Researcher: A loop tryptophan marks one edge of this site, on a flavodoxin-like domain-containing protein from an unclassified Lachnoclostridium.

The target sequence is MRICVIYESVTGNTRMLAEVIQKKYADMLTENPQEADVIFLGSWTDKGSFSEKMREQAEKIRGKKVFIFGTCGFGGSREYYERLFERAAALLDGSNEIIGHYYCQGKMPLSVKERYVFMLQEHPEDKRMQASLENFEEALTHPDQKDLDRLSELLDELKLA

The starting minibinder, 63 residues long, is MRILTEEEQKELLKVLKEYYGYEVKIRPYPGLMAYAYREDFPEPLAIAQLKPNGKFKIYNNEF

This is the structural model for those sequences.
């Protein structure tokens, strides 16, 4: 069995997940997607979906088993992660089989916090902006070891090794 | 600092619908800013600002 990991990472969050996958399947890796039986396809979150680069990669995949993974700065909603997964899954041609997925929170750049702080100065009582700042602070330590361990457990359940 | 006019807010809603592929809500802020949100989600999806060139800049903060 051959495994290919295809991903894009901007702030290092998605790379941390990709490295867990690569380490678990180190002896099975190929850099050529056409040689792979299983593709792990991962992206940071852009416009509520995969990045443009990763949308283009997803559309090229045919007849493979695919595991979808990603990161998002918003950590408070499992429902949102399912929406992210659904949008990523919709990119795949029907010849592919989706064998699993995993999303977790990831840290955001300081510029995100700076905008939240600026806006909160104007309306300190805004509950959504307060939640955003709290989420930013929570995200700083993510992906954390619990996130990585959960991914490792899901990979064990696939029984690919 | 001024707030987006009603017409500017209508244009922003159109831009955001094209950006996400579904309808979102906004809350305007001084400085020609607004955030985009959904009723069923506690955090803003993005922050937008009208720039001097007359176009909106969307700061997508999901990463």

How does it sit?

Modeller: Its last residue rests on that tryptophan, the target's W44. Its loops cover the target's F74 and Y80, and its strands face the stretch from R115 to M129. All structures and outcomes here are computed by a model, plausible but never checked by measurement.

Researcher: What does the first candidate, with binder substitutions Y37→Q/L45→F, do?

Modeller: It is predicted to be damaging relative to the start. Q37, on the second strand, keeps contact with the target's R128 and adds a hydrogen bond. On the third strand, position 45 moves from the target's Y80 to F74. Binder Y35 also loses its hydrogen bond to the target's D126. Either substitution could be responsible.

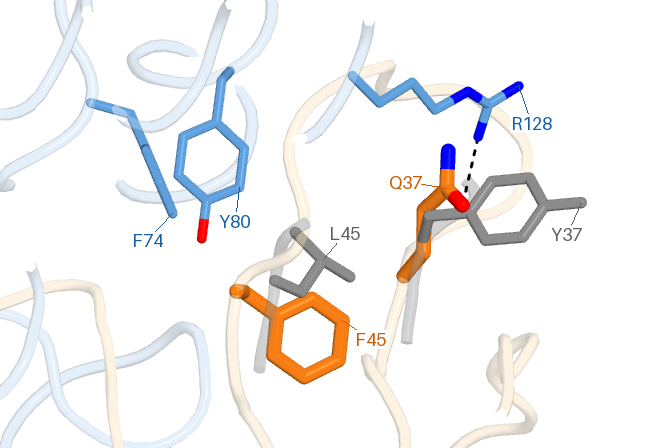
Y37→Q/L45→F beside the target's F74, Y80 and R128, with old side chains gray, new ones orange and target residues blue. Dashes in these pictures mark polar contacts in a single prediction; only those that persist from model to model count as bonds in the text.

Researcher: And Y35→D/E43→H?

Modeller: The pair is predicted to be tolerated, with no real change. D35 gives up the tyrosine's second-strand packing and puts negative charge near the target's D126. In the loop, H43 gains a hydrogen bond to the target's S132, which may compensate. The start remains the running best.

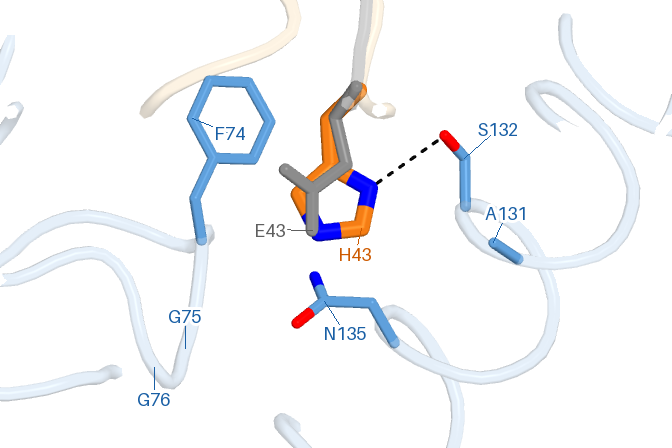
E43→H near the target's F74, S132 and N135.

Researcher: What about R27→T?

Modeller: That substitution is predicted to be harmful. The first-strand arginine forms salt bridges with the target's E125 and D126, whereas threonine makes no lasting contact. This acidic loop probably suits a long, positive side chain.

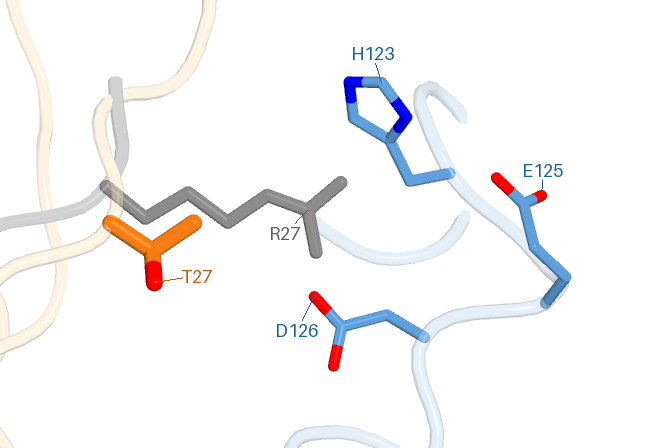
R27→T facing the target's H123, E125 and D126.

Researcher: How does F63→L fare?

Modeller: It is predicted to be harmless, though no improvement. The terminal leucine no longer reaches the target's V112 but still lies against W44 and P109 and keeps the backbone hydrogen bond with T45. A smaller hydrophobic group seems sufficient.

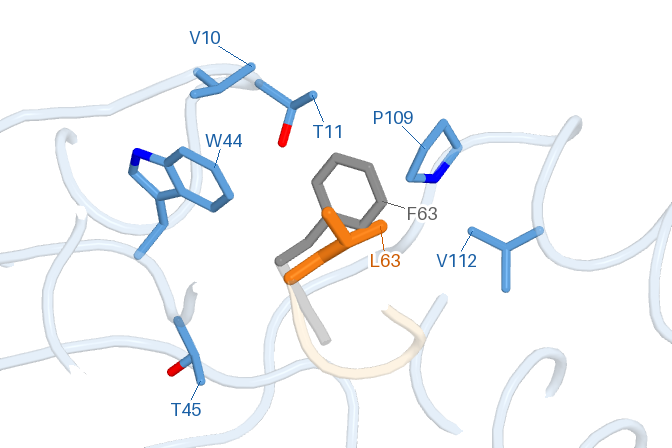
F63→L among the target's W44, T45, P109 and V112.

Researcher: What happens with Y20→F/R38→I?

Modeller: This candidate is predicted to be advantageous and becomes the running best. F20, in the first helix, keeps the tyrosine's contacts with the target's K47 and R87. In the loop, R38 sits near the target's equally positive R83, while I38 rests against R83 and Y80. Relieving that repulsion may help, but neither substitution is tested alone.

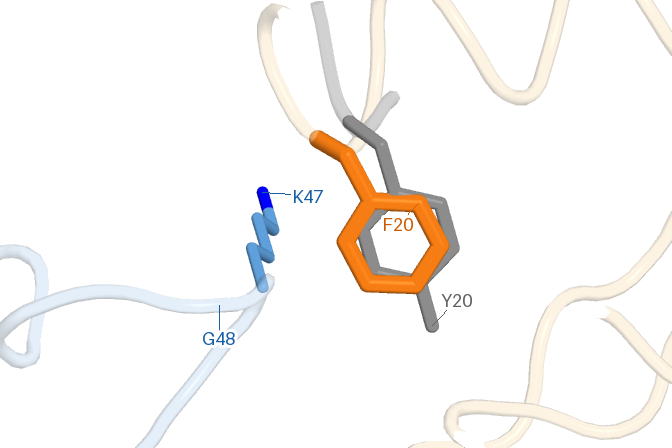
Y20→F beside the target's K47 and G48.

Researcher: On that background, P44→V?

Modeller: It is predicted to be helpful, so V44 is carried forward too. The loop proline touches the target's Y116 and S132. Valine adds contact with R128 and a backbone hydrogen bond to S132. Unlike proline, it has a backbone NH to donate, which may explain the gain.

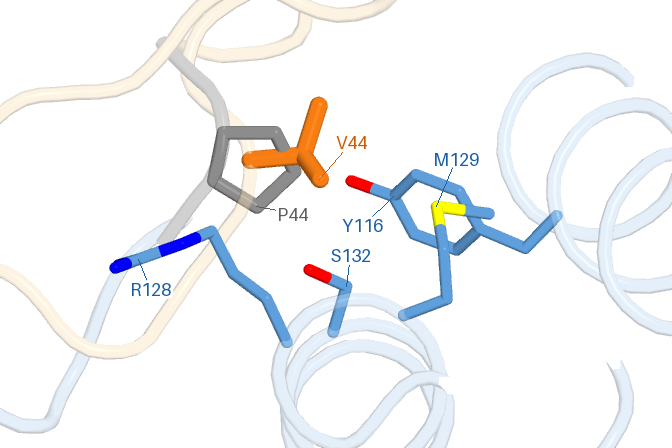
P44→V among the target's Y116, R128, M129 and S132.

Researcher: What comes of Y29→F/F41→H?

Modeller: Together they are predicted to be tolerated, leaving the running best in place. Without its hydroxyl, first-strand F29 cannot hydrogen-bond to the target's D126, but it stays against M119 and H123. In the loop, H41 reproduces the phenylalanine's contacts with the target's F74, S77 and Y80.

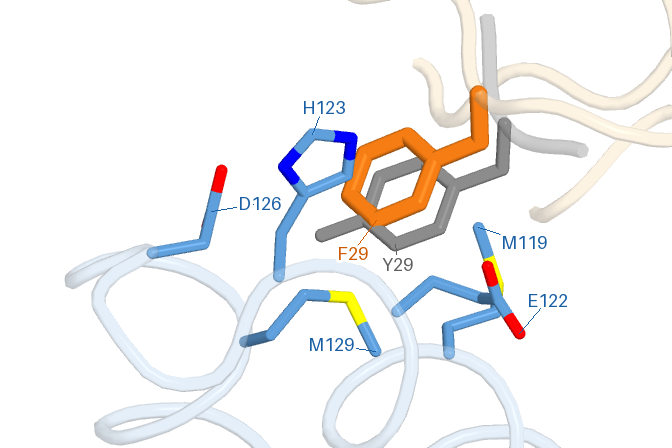
Y29→F near the target's M119, H123 and D126.

Researcher: And Y37→A/Y59→Q?

Modeller: These are predicted to be severely damaging. Both strand positions still touch their target partners, R128 and R115 respectively, so the pairings alone don't explain it. Aromatic rings offer arginine a broad face and may also support the binder's sheet, but which loss matters more is unresolved.

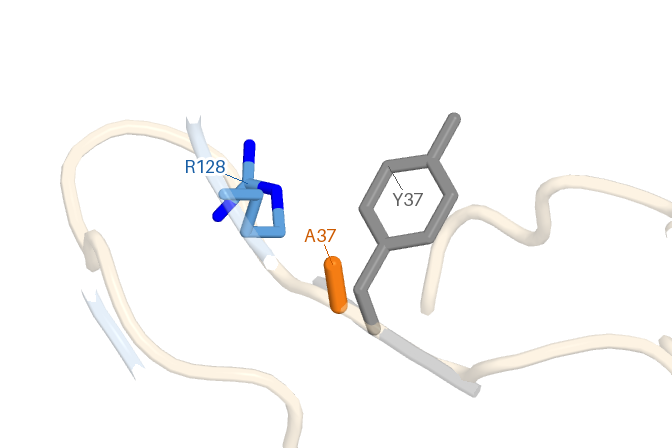
Y37→A beside the target's R128.

Researcher: What does I47→E do?

Modeller: The swap is predicted to be harmless, with no net gain. Isoleucine on the third strand lies against the target's R115, Y116 and M119. Glutamate loses Y116 but forms a salt bridge with R115, apparently an even trade. I47 stays.

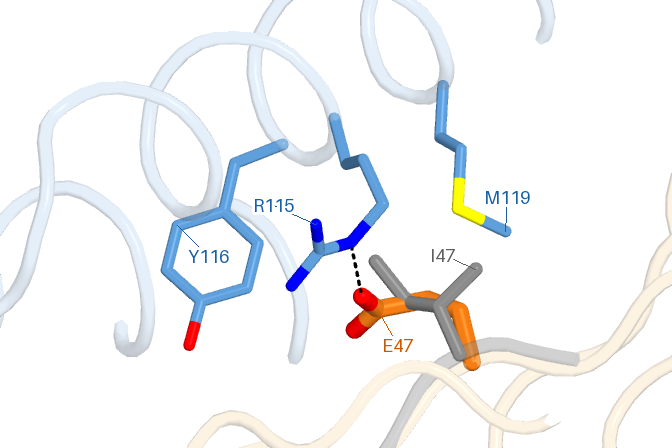
I47→E facing the target's R115, Y116 and M119.

Researcher: How about F20→V/G21→P?

Modeller: This candidate is predicted to be tolerated, level with the running best. V20 loses the target's K47 and only grazes R87. Just past the helix, proline meets the target's Y80, R83 and R87, where glycine has no stable contact. One may offset the other, and neither is kept.

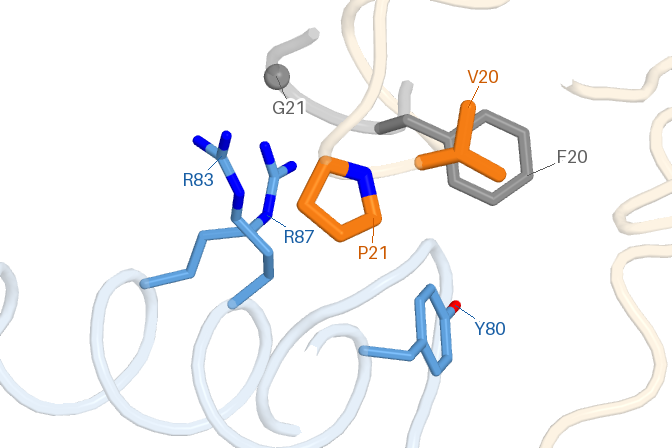
F20→V/G21→P near the target's Y80, R83 and R87, with the old binder laid onto the new pose.

Researcher: And Y19→R/F41→D?

Modeller: The combination is predicted to be harmful. In the first helix, R19 replaces packing against the target's K47 with a like charge beside it. D41 gains a salt bridge to the target's R83 but abandons F74, S77 and Y80. Repulsion, lost packing or both could outweigh that bridge.

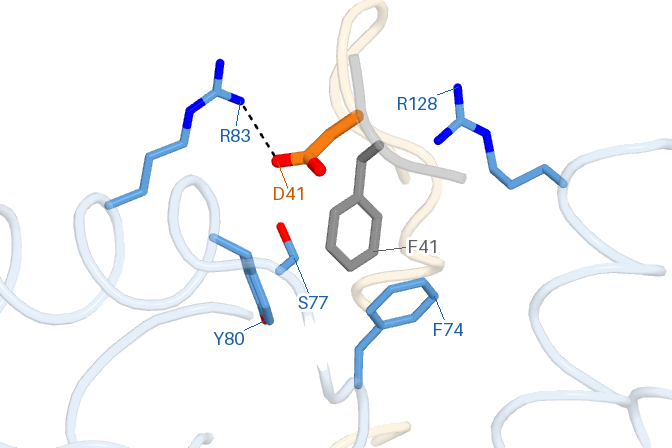
F41→D near the target's F74, Y80 and R83.

Researcher: What about F41→H/E43→F?

Modeller: This pair is predicted to be advantageous and joins the running best. H41 retains the target's F74 and Y80. F43 stays against the target's F74 and N135 and trades S132 for A131, bringing a ring to a partly nonpolar surface. The earlier candidate with H41 shows no gain, which points toward F43 without isolating it.

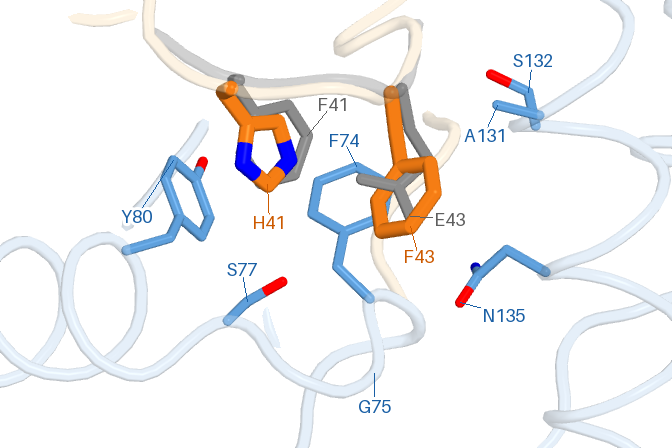
F41→H/E43→F around the target's F74, Y80, A131 and N135.

Researcher: How does V44→D/F63→H turn out?

Modeller: It is predicted to be very harmful. D44 forms a salt bridge with the target's R128 but loses valine's packing and the backbone bond to S132. H63 lets go of the target's W44 and V112. Both put polar groups where nonpolar ones fit, a likely cost, and binder R27 also loses its salt bridges.

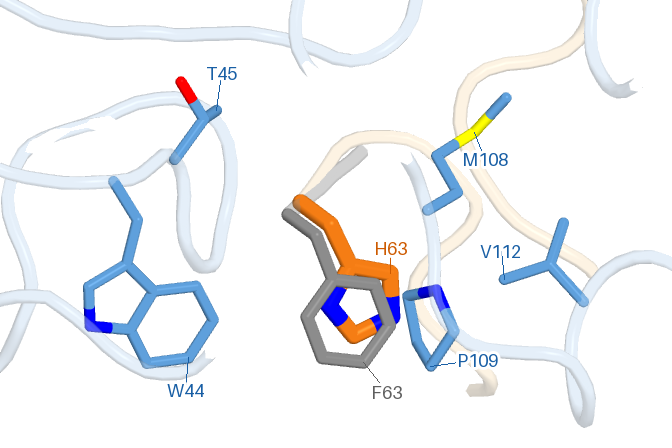
F63→H among the target's W44, P109 and V112.

Researcher: And G21→D?

Modeller: That is predicted to be harmless and brings no benefit. Like glycine, the loop aspartate only brushes the target's R87, so the opposite charges form no salt bridge. G21 remains.

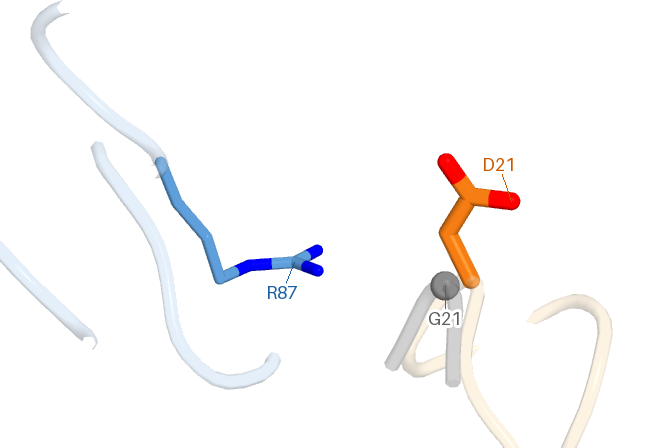
G21→D near the target's R87.

Researcher: What follows from Y35→R/L45→M?

Modeller: They are predicted to be damaging. R35 forms a salt bridge with the target's D126 but brings positive charge close to R128. M45 touches the target's F74 and Y80 just as leucine now does. Repulsion is possible, although both candidates that replace L45 fall behind, so the blame is unclear.

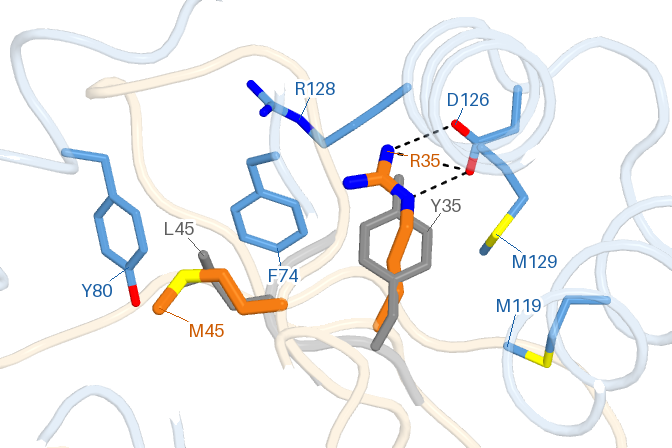
Y35→R/L45→M near the target's F74, Y80, D126 and R128.

Researcher: What about Y29→F/E62→D?

Modeller: This candidate is predicted to be strongly damaging. F29 again lacks the hydrogen bond to the target's D126. In the terminal loop, the shorter D62 keeps its hydrogen bonds to the target's G73 and Y80, but loses the one to the G48 backbone and its packing on Y80. Since F29 appears in a tolerated pair, glutamate's lost reach is the likelier cause.

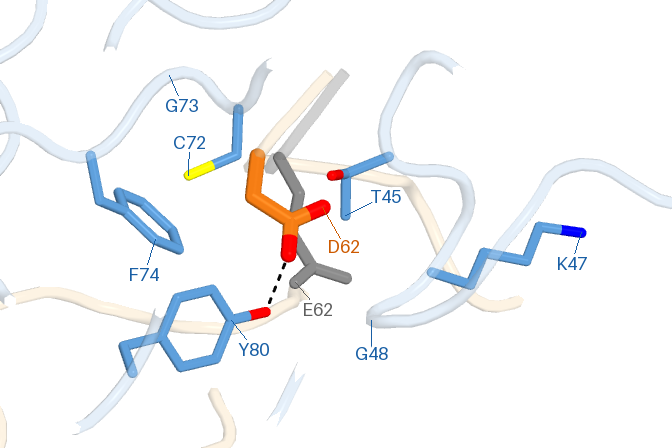
E62→D among the target's T45, G48, G73 and Y80.

Researcher: Which design is best overall?

Modeller: The one carrying Y20→F/R38→I/F41→H/E43→F/P44→V. It is predicted to be far better than the start, with a confidently modelled interface.

Its sequence is MRILTEEEQKELLKVLKEYFGYEVKIRPYPGLMAYAYIEDHPFVLAIAQLKPNGKFKIYNNEF

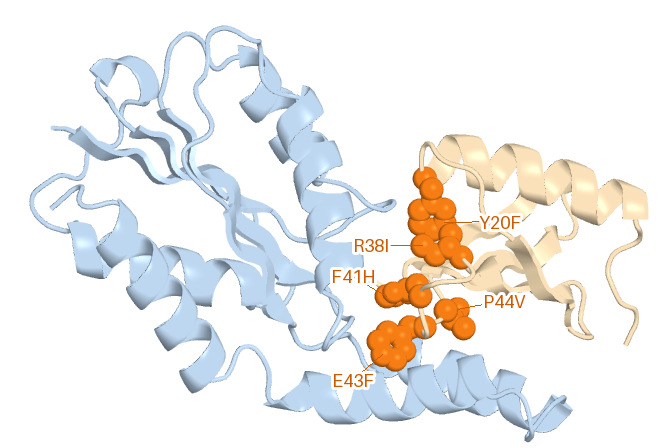
The final complex, with the target pale blue, the binder pale orange and side chains that differ from the start as orange spheres.

Researcher: So what does this target want from a binder?

Modeller: The predictions favor rings at binder positions 41 and 43 around the target's F74, with leucine at 45, and a small hydrophobic residue with a free backbone NH at 44. They favor arginine at 27 for the target's E125 and D126, glutamate at 62 to reach its G48 backbone, and phenylalanine or leucine at 63 against its W44. Tyrosines at 37 and 59, facing the target's R128 and R115, look worth keeping, while 21 and 47 allow some variety.

They lean against positive charge at binder positions 19, 35 and 38, beside the target's K47, R128 and R83, and against trading packing at 41 or 44 for an aspartate salt bridge. Much of this rests on paired substitutions, so the position-by-position preferences remain inferences.